# Tuning a nanobody against a formylmethanofuran dehydrogenase subunit E domain protein

The surface this nanobody covered was a mostly helical patch with a few adjoining loop residues, where charged side chains lay among aromatic and aliphatic ones. It belonged to a formylmethanofuran dehydrogenase subunit E domain-containing protein from Thermoproteota.

Target: MSYLTFEDAVRFHGHIGPYLAIGYRAGTLARNVLKPRDIYDMYAEIHVPLKRPYTCIADGVQCSTSCTLGKLNIKLIDSNELSISFFCKSSNRKLVLRVKEFIIDEISRIGNLEKAAKYIMSLSPDELFDIANYLAST

Starting nanobody: DVQLQESGGGLVQAGGSLRLSCAASGSDLSDDVVGWWRQAPGKEREFVARIIDENNTDLADSVKGRFTISIDSAENTLALQMNRLKPEDTAVYYCFAVEYGIYWGQGTQVTVSS

All structures and binding changes here came from computational prediction, and none was observed experimentally. Numbering runs sequentially along each chain and follows no antibody scheme. In each round, a script made swaps in the parent sequence, meaning the best design up to that point.

## CDR3 and the end of CDR2

Round 1 tried V98W in CDR3, where the valine packed against target K118 and S122. When binding was modelled, the variant bound far less strongly than the parent sequence. No reliable complex emerged, probably because a bulky indole could not fit where a small branched side chain had rested on the helix.

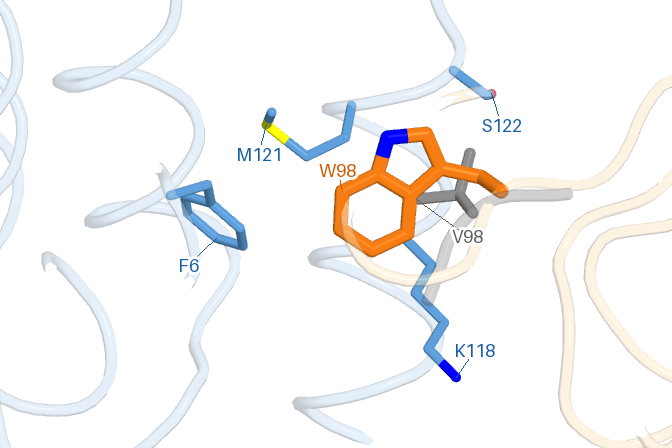
V98W beside target F6, K118, M121 and S122, with the old side chain in gray, the new one in orange and target residues in blue. Throughout, dashed lines are the polar contacts of just the one model drawn; the text follows the consensus of the predictions, so the two can differ.

Round 2 made D58Q in CDR2, replacing an aspartate that only grazed target Y119. The prediction was improved binding. The glutamine formed a hydrogen bond to target E106, which made chemical sense: it is longer than aspartate, and its neutral amide can donate to a carboxylate that aspartate would repel. D58Q entered the parent sequence.

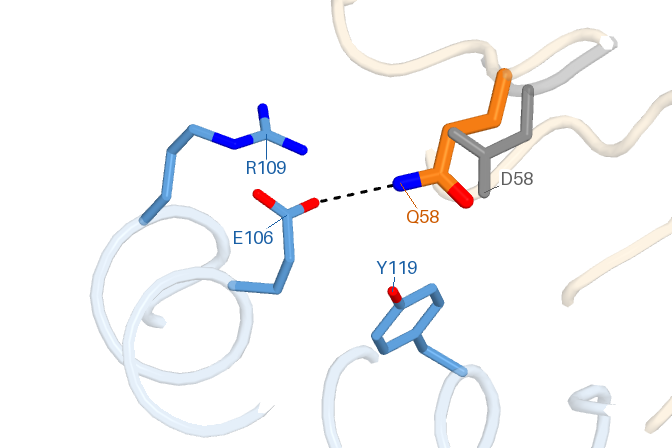
D58Q with target E106, R109 and Y119.

## The residues facing target K118 and Y119

Round 3 tested V33Y in CDR1, where the valine lay against target K118 and Y119. Here the swap sharply lowered predicted binding. The nanobody could not be placed with confidence, which suggested too little room for a ring at this position.

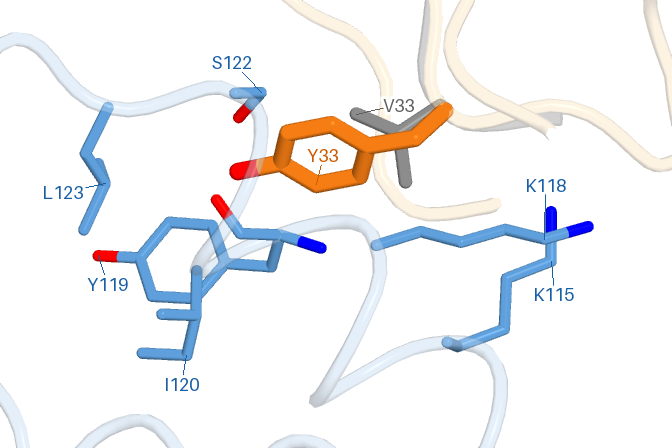
V33Y overlaid on the earlier design's pose, near target K115, K118, Y119 and S122.

Round 4 combined V33W+V98W. Both valines touched target K118, with V33 also on Y119 and V98 on S122. The double variant was computed to bind much more weakly than the parent sequence. It had no dependable pose, in line with the crowding inferred for a single aromatic at either site.

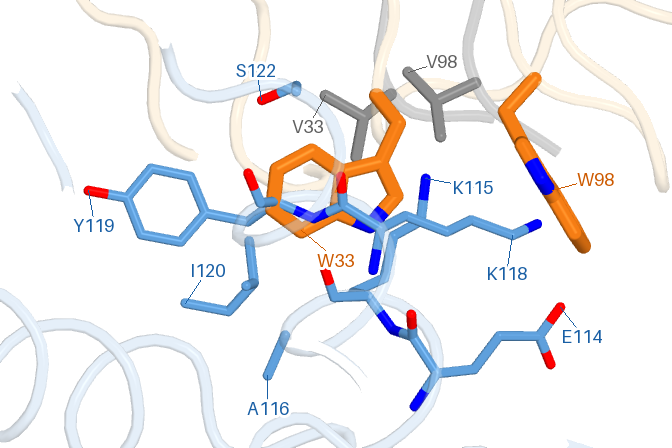
V33W+V98W overlaid on the earlier design's pose, around target K115, K118, Y119 and S122.

Round 5 brought V33G+I52Q+D53E+N56S. Besides the V33 contacts, binder I52 packed on target I110 and Y119 and made a backbone hydrogen bond to K115. Binder D53 brushed target K115, and N56 hydrogen-bonded to target R109. The model returned severely impaired binding, with no trustworthy arrangement of the two chains. Removing one hydrophobic side chain and making another polar may have undermined the packing around target Y119, but the four effects could not be separated.

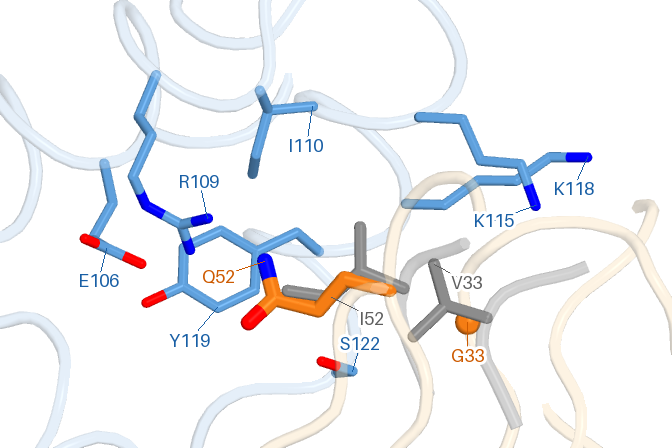
I52Q and V33G overlaid on the earlier design's pose, with target I110, K115, K118 and Y119.

## The flanks of the helical patch

Round 6 tried S30D+R50P+F96H+Y100F. Binder S30 made a backbone hydrogen bond to target K115, F96 packed on target S122, and Y100 lay on target E7, V10 and I16. Binder R50 packed on target Y119, hydrogen-bonded to the side chain and backbone of S122, and formed a salt bridge with E127. This set cut predicted binding drastically and left the pose unresolved. R50P was a natural suspect, since proline cannot replace arginine's polar contacts and tends to disrupt a strand, but it was not tested alone.

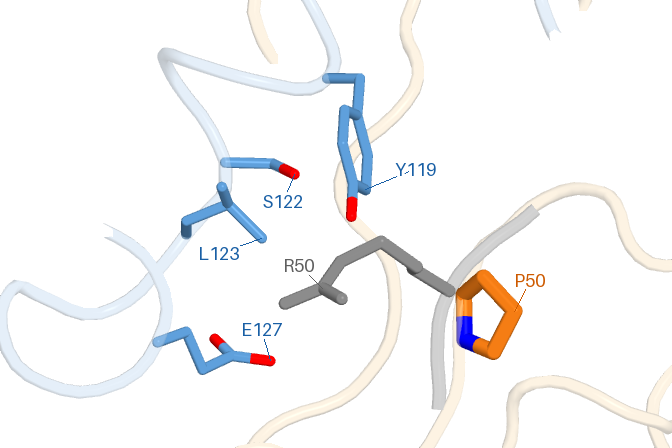
R50P overlaid on the earlier design's pose, facing target Y119, S122, L123 and E127.

Round 7 introduced D32Y+I52V+N56F+E99A. Binder D32 had a salt bridge with target K118 and a backbone hydrogen bond to K115, while E99 hardly reached K118. Binder I52 still contacted target I110, K115 and Y119, and N56 bonded to target R109. In the model, this variant bound more strongly than the parent sequence.

The new F56 packed on target E106, I110 and Y119, while V52 kept only the Y119 contact. Y32 had no steady partner, and A99 stayed marginal. Elsewhere, binder F47 gained packing on target E127 and R50 on S122 and L123, while S30 lost its bond to K115. Burying hydrophobic surface under F56 may have outweighed the lost polar contacts, though no swap could be credited individually. All four were carried forward.

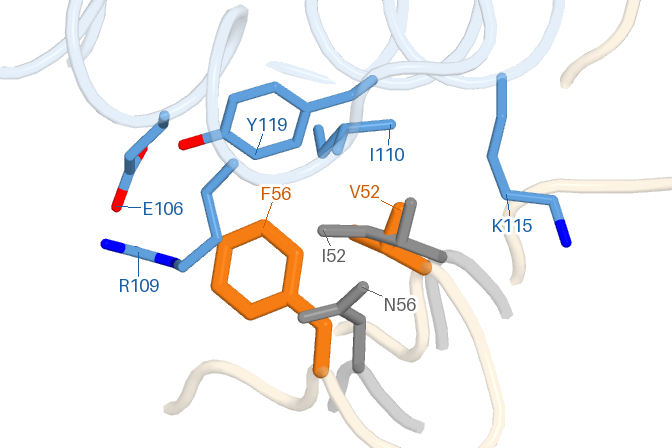
I52V and N56F among target E106, R109, I110, K115 and Y119.

## CDR3 against target M121 and S122

Round 8 made V98Y, with the valine now resting on target M121 and S122. The computed result was heavily impaired binding. The tyrosine packed on target K118 and M121, but both it and binder R50 lost packing on S122, while binder V52 picked up target I110. As with tryptophan, the ring was probably too large to let the surfaces sit closely together.

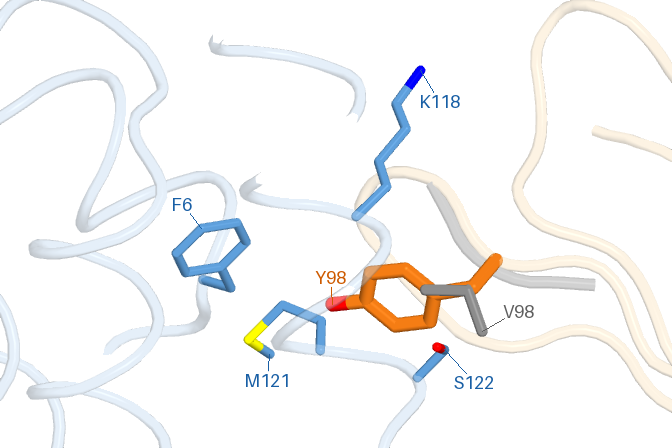
V98Y next to target F6, K118, M121 and S122.

Round 9 replaced the same valine, still on target M121 and S122, through V98T. Here predicted binding held about steady. Threonine, which has nearly the same shape, kept both contacts. Binder V52 gained packing on target I110 and A99 on K118, while R50 lost packing on S122 and L123. With no clear advantage, the parent sequence kept its valine.

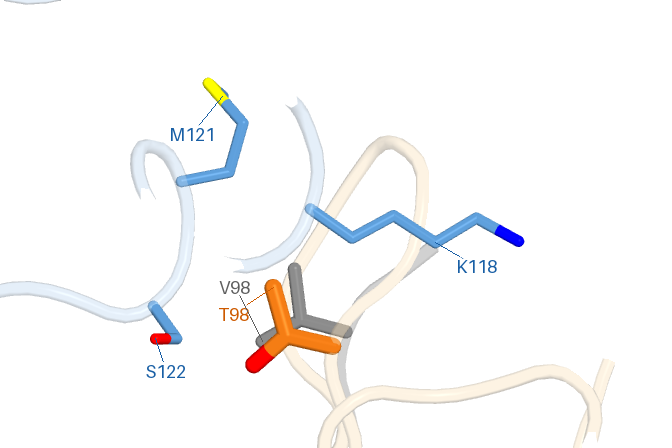
V98T with target K118, M121 and S122.

## Around target K115 and K118

Round 10 tested D53T+N55T in CDR2. The aspartate packed on target K115, and the asparagine had no consistent target contact. The variant was predicted to bind more tightly than the parent sequence.

T53 still packed on target K115, and T55 remained out of steady contact. Binder S30 and Y32 regained backbone hydrogen bonds to target K115, and V52 packed on I110, while F47 lost its contact with E127 and R50 its packing on S122 and L123. The swapped residues' own contacts did not explain the gain, so a subtle reseating of the loops was one possibility. Both swaps were kept.

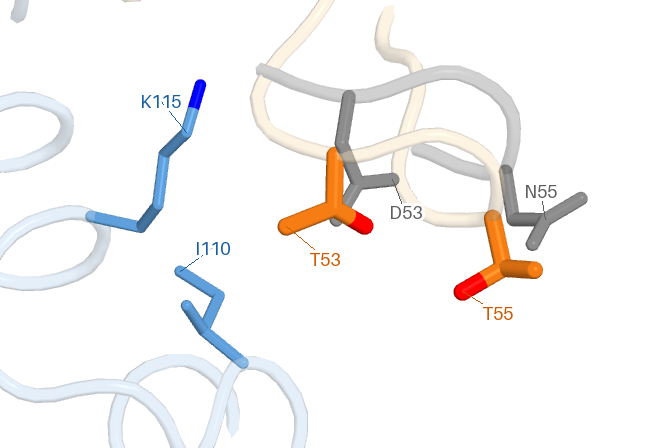
D53T+N55T near target I110 and K115.

Round 11 applied V98T to this updated parent sequence, in which the valine touched target K118 as well as M121 and S122. The model indicated impaired binding. Threonine retained M121 and S122 but missed K118. Trading a methyl for a hydroxyl may have cost more here because the valine had an extra contact to lose, which would reconcile this result with round 9.

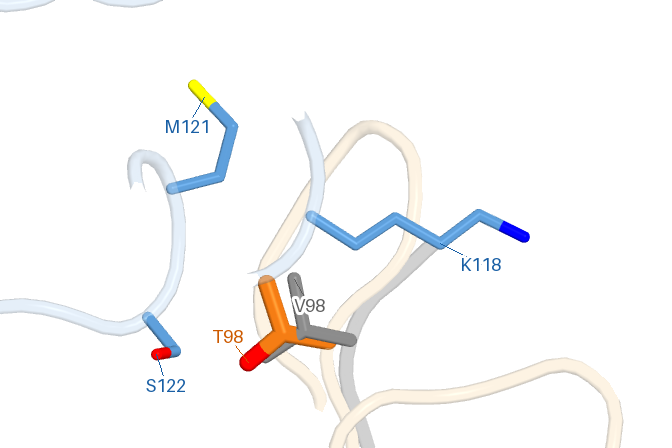
V98T alongside target K118, M121 and S122.

Round 12 tried S30D alone, at a CDR1 serine whose backbone hydrogen-bonded to target K115. The swap left predicted binding essentially unchanged. Aspartate kept the same bond, as might be expected for a contact made by the main chain, and its charge found no salt bridge. The serine stayed.

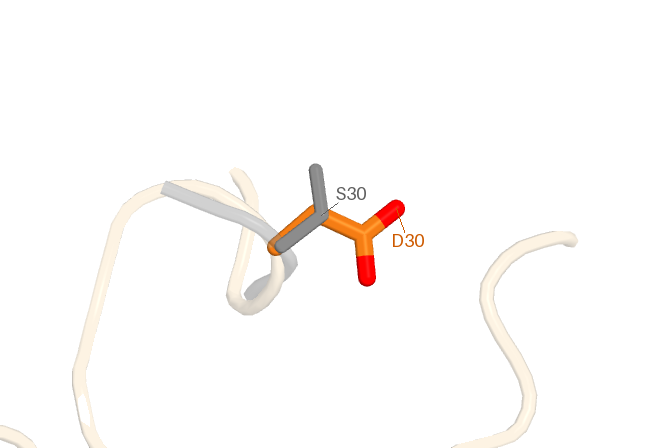
S30D, with no target residue close enough to be drawn.

## CDR2 and its neighbors in CDR3

Round 13 combined R50H+T53I+V98P+Y100R. Binder R50 engaged target Y119, S122 and E127, and T53 packed on target K115. Binder V98 lay on target K118, M121 and S122, and Y100 on target E7 and I16. Modelled binding was far weaker than for the parent sequence, and no convincing complex formed. Histidine is shorter than arginine and mostly neutral, so it may have given up the salt bridge, but the proline or the lost tyrosine could also have been responsible.

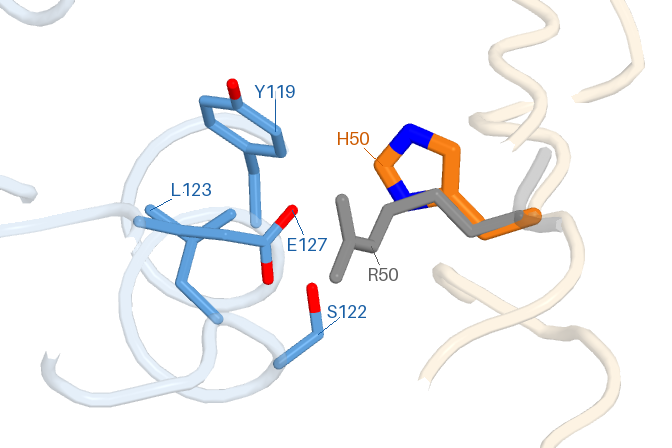
R50H overlaid on the earlier design's pose, opposite target Y119, S122, L123 and E127.

Round 14 made V52W. The valine packed on target I110, K115 and Y119, with a backbone hydrogen bond to K115. The prediction was greatly impaired binding, with no well-defined binding mode. A space that had accommodated isoleucine and valine was probably too tight for an indole.

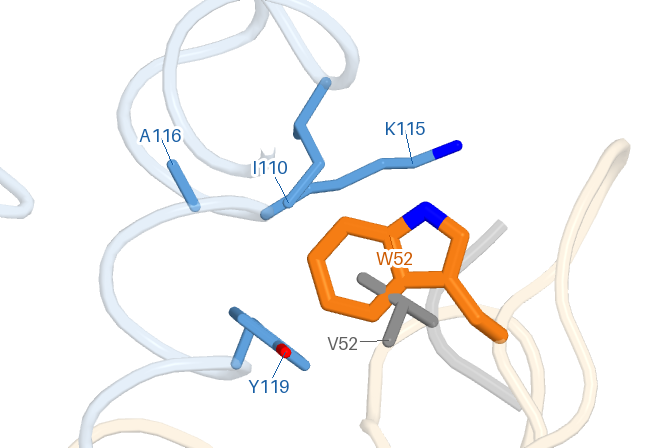
V52W amid target I110, K115, A116 and Y119.

Round 15 paired V52F+I102F, changing that same valine on target I110, K115 and Y119 along with a CDR3 isoleucine that just skimmed target M121. Here expected binding fell steeply. The placement was again uncertain, consistent with a size limit at position 52, although I102F may have contributed.

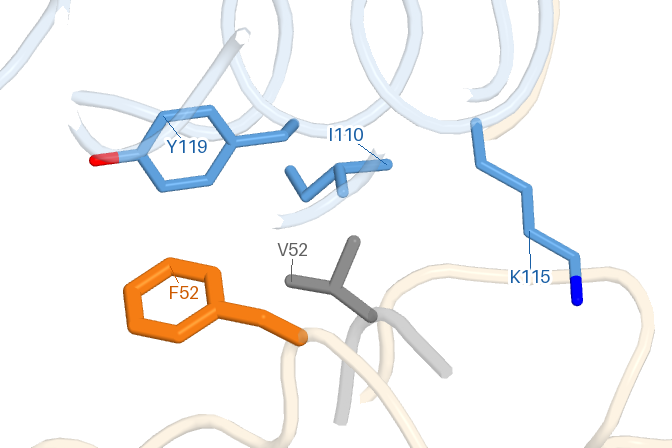
V52F with target I110, K115 and Y119.

Round 16 tested S30D+Q58D. Binder S30 had its backbone bond to target K115, while Q58 hydrogen-bonded to target E106 and Y119 and also packed on Y119. The variant was computed to bind less strongly than the parent sequence. D30 preserved the backbone bond, but D58 lost both hydrogen bonds and made only glancing contact with Y119. Since S30D alone had been neutral, Q58D was the likely cause, mirroring round 2. Neither swap was kept.

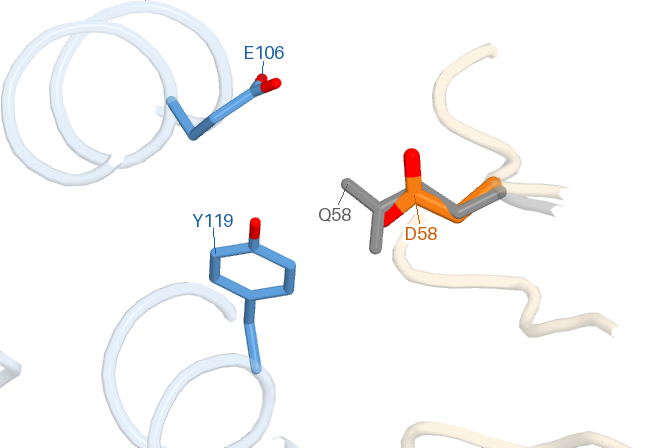
Q58D beside target E106 and Y119.

## What the target wants from a binder

The best design overall came from round 10 and carried D32Y+I52V+D53T+N55T+N56F+Q58 in place of D58, together with E99A. It had a confidently modelled interface and was predicted to bind far better than the starting nanobody.

Final nanobody: DVQLQESGGGLVQAGGSLRLSCAASGSDLSDYVVGWWRQAPGKEREFVARIVTETFTQLADSVKGRFTISIDSAENTLALQMNRLKPEDTAVYYCFAVAYGIYWGQGTQVTVSS

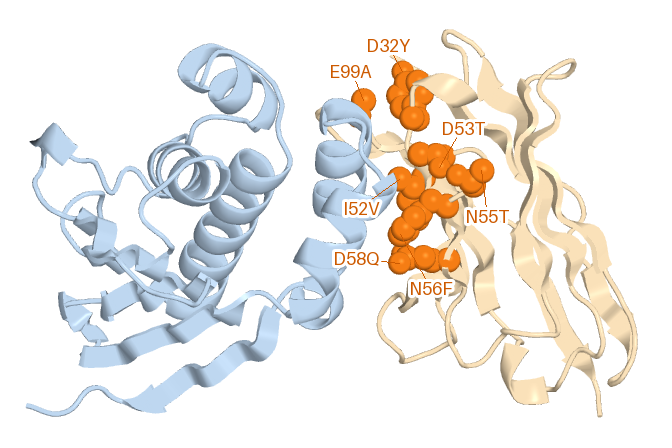
The whole final complex, with the target in pale blue, the binder in pale orange and side chains that differ from the start as orange spheres.

The predictions favored compact hydrophobic side chains against the target helix bearing K115, K118, Y119, M121 and S122. That meant valine at binder positions 33 and 98, and valine or isoleucine at 52. Backbone hydrogen bonds from binder positions 30 to 32 and 52 held target K115 and K118, and the salt bridge from D32 appeared dispensable.

Toward target E106 and I110, the model favored glutamine at binder position 58, the clearest individual gain. It also accepted a phenylalanine at 56, which ended up packed on target E106, R109 and I110. That residue and the threonines at 53 and 55 were supported only as parts of combinations.

On the other flanks, the preferred designs kept binder R50 bonded to target S122 and E127, W37 on S124, and Y100 on E7 and I16. R50 and Y100 were only changed in groups and W37 never was, so their individual importance remained uncertain. Above all, the predictions argued against aromatic rings at binder positions 33, 52 and 98, and against aspartate at 58, close to the target's acidic E106.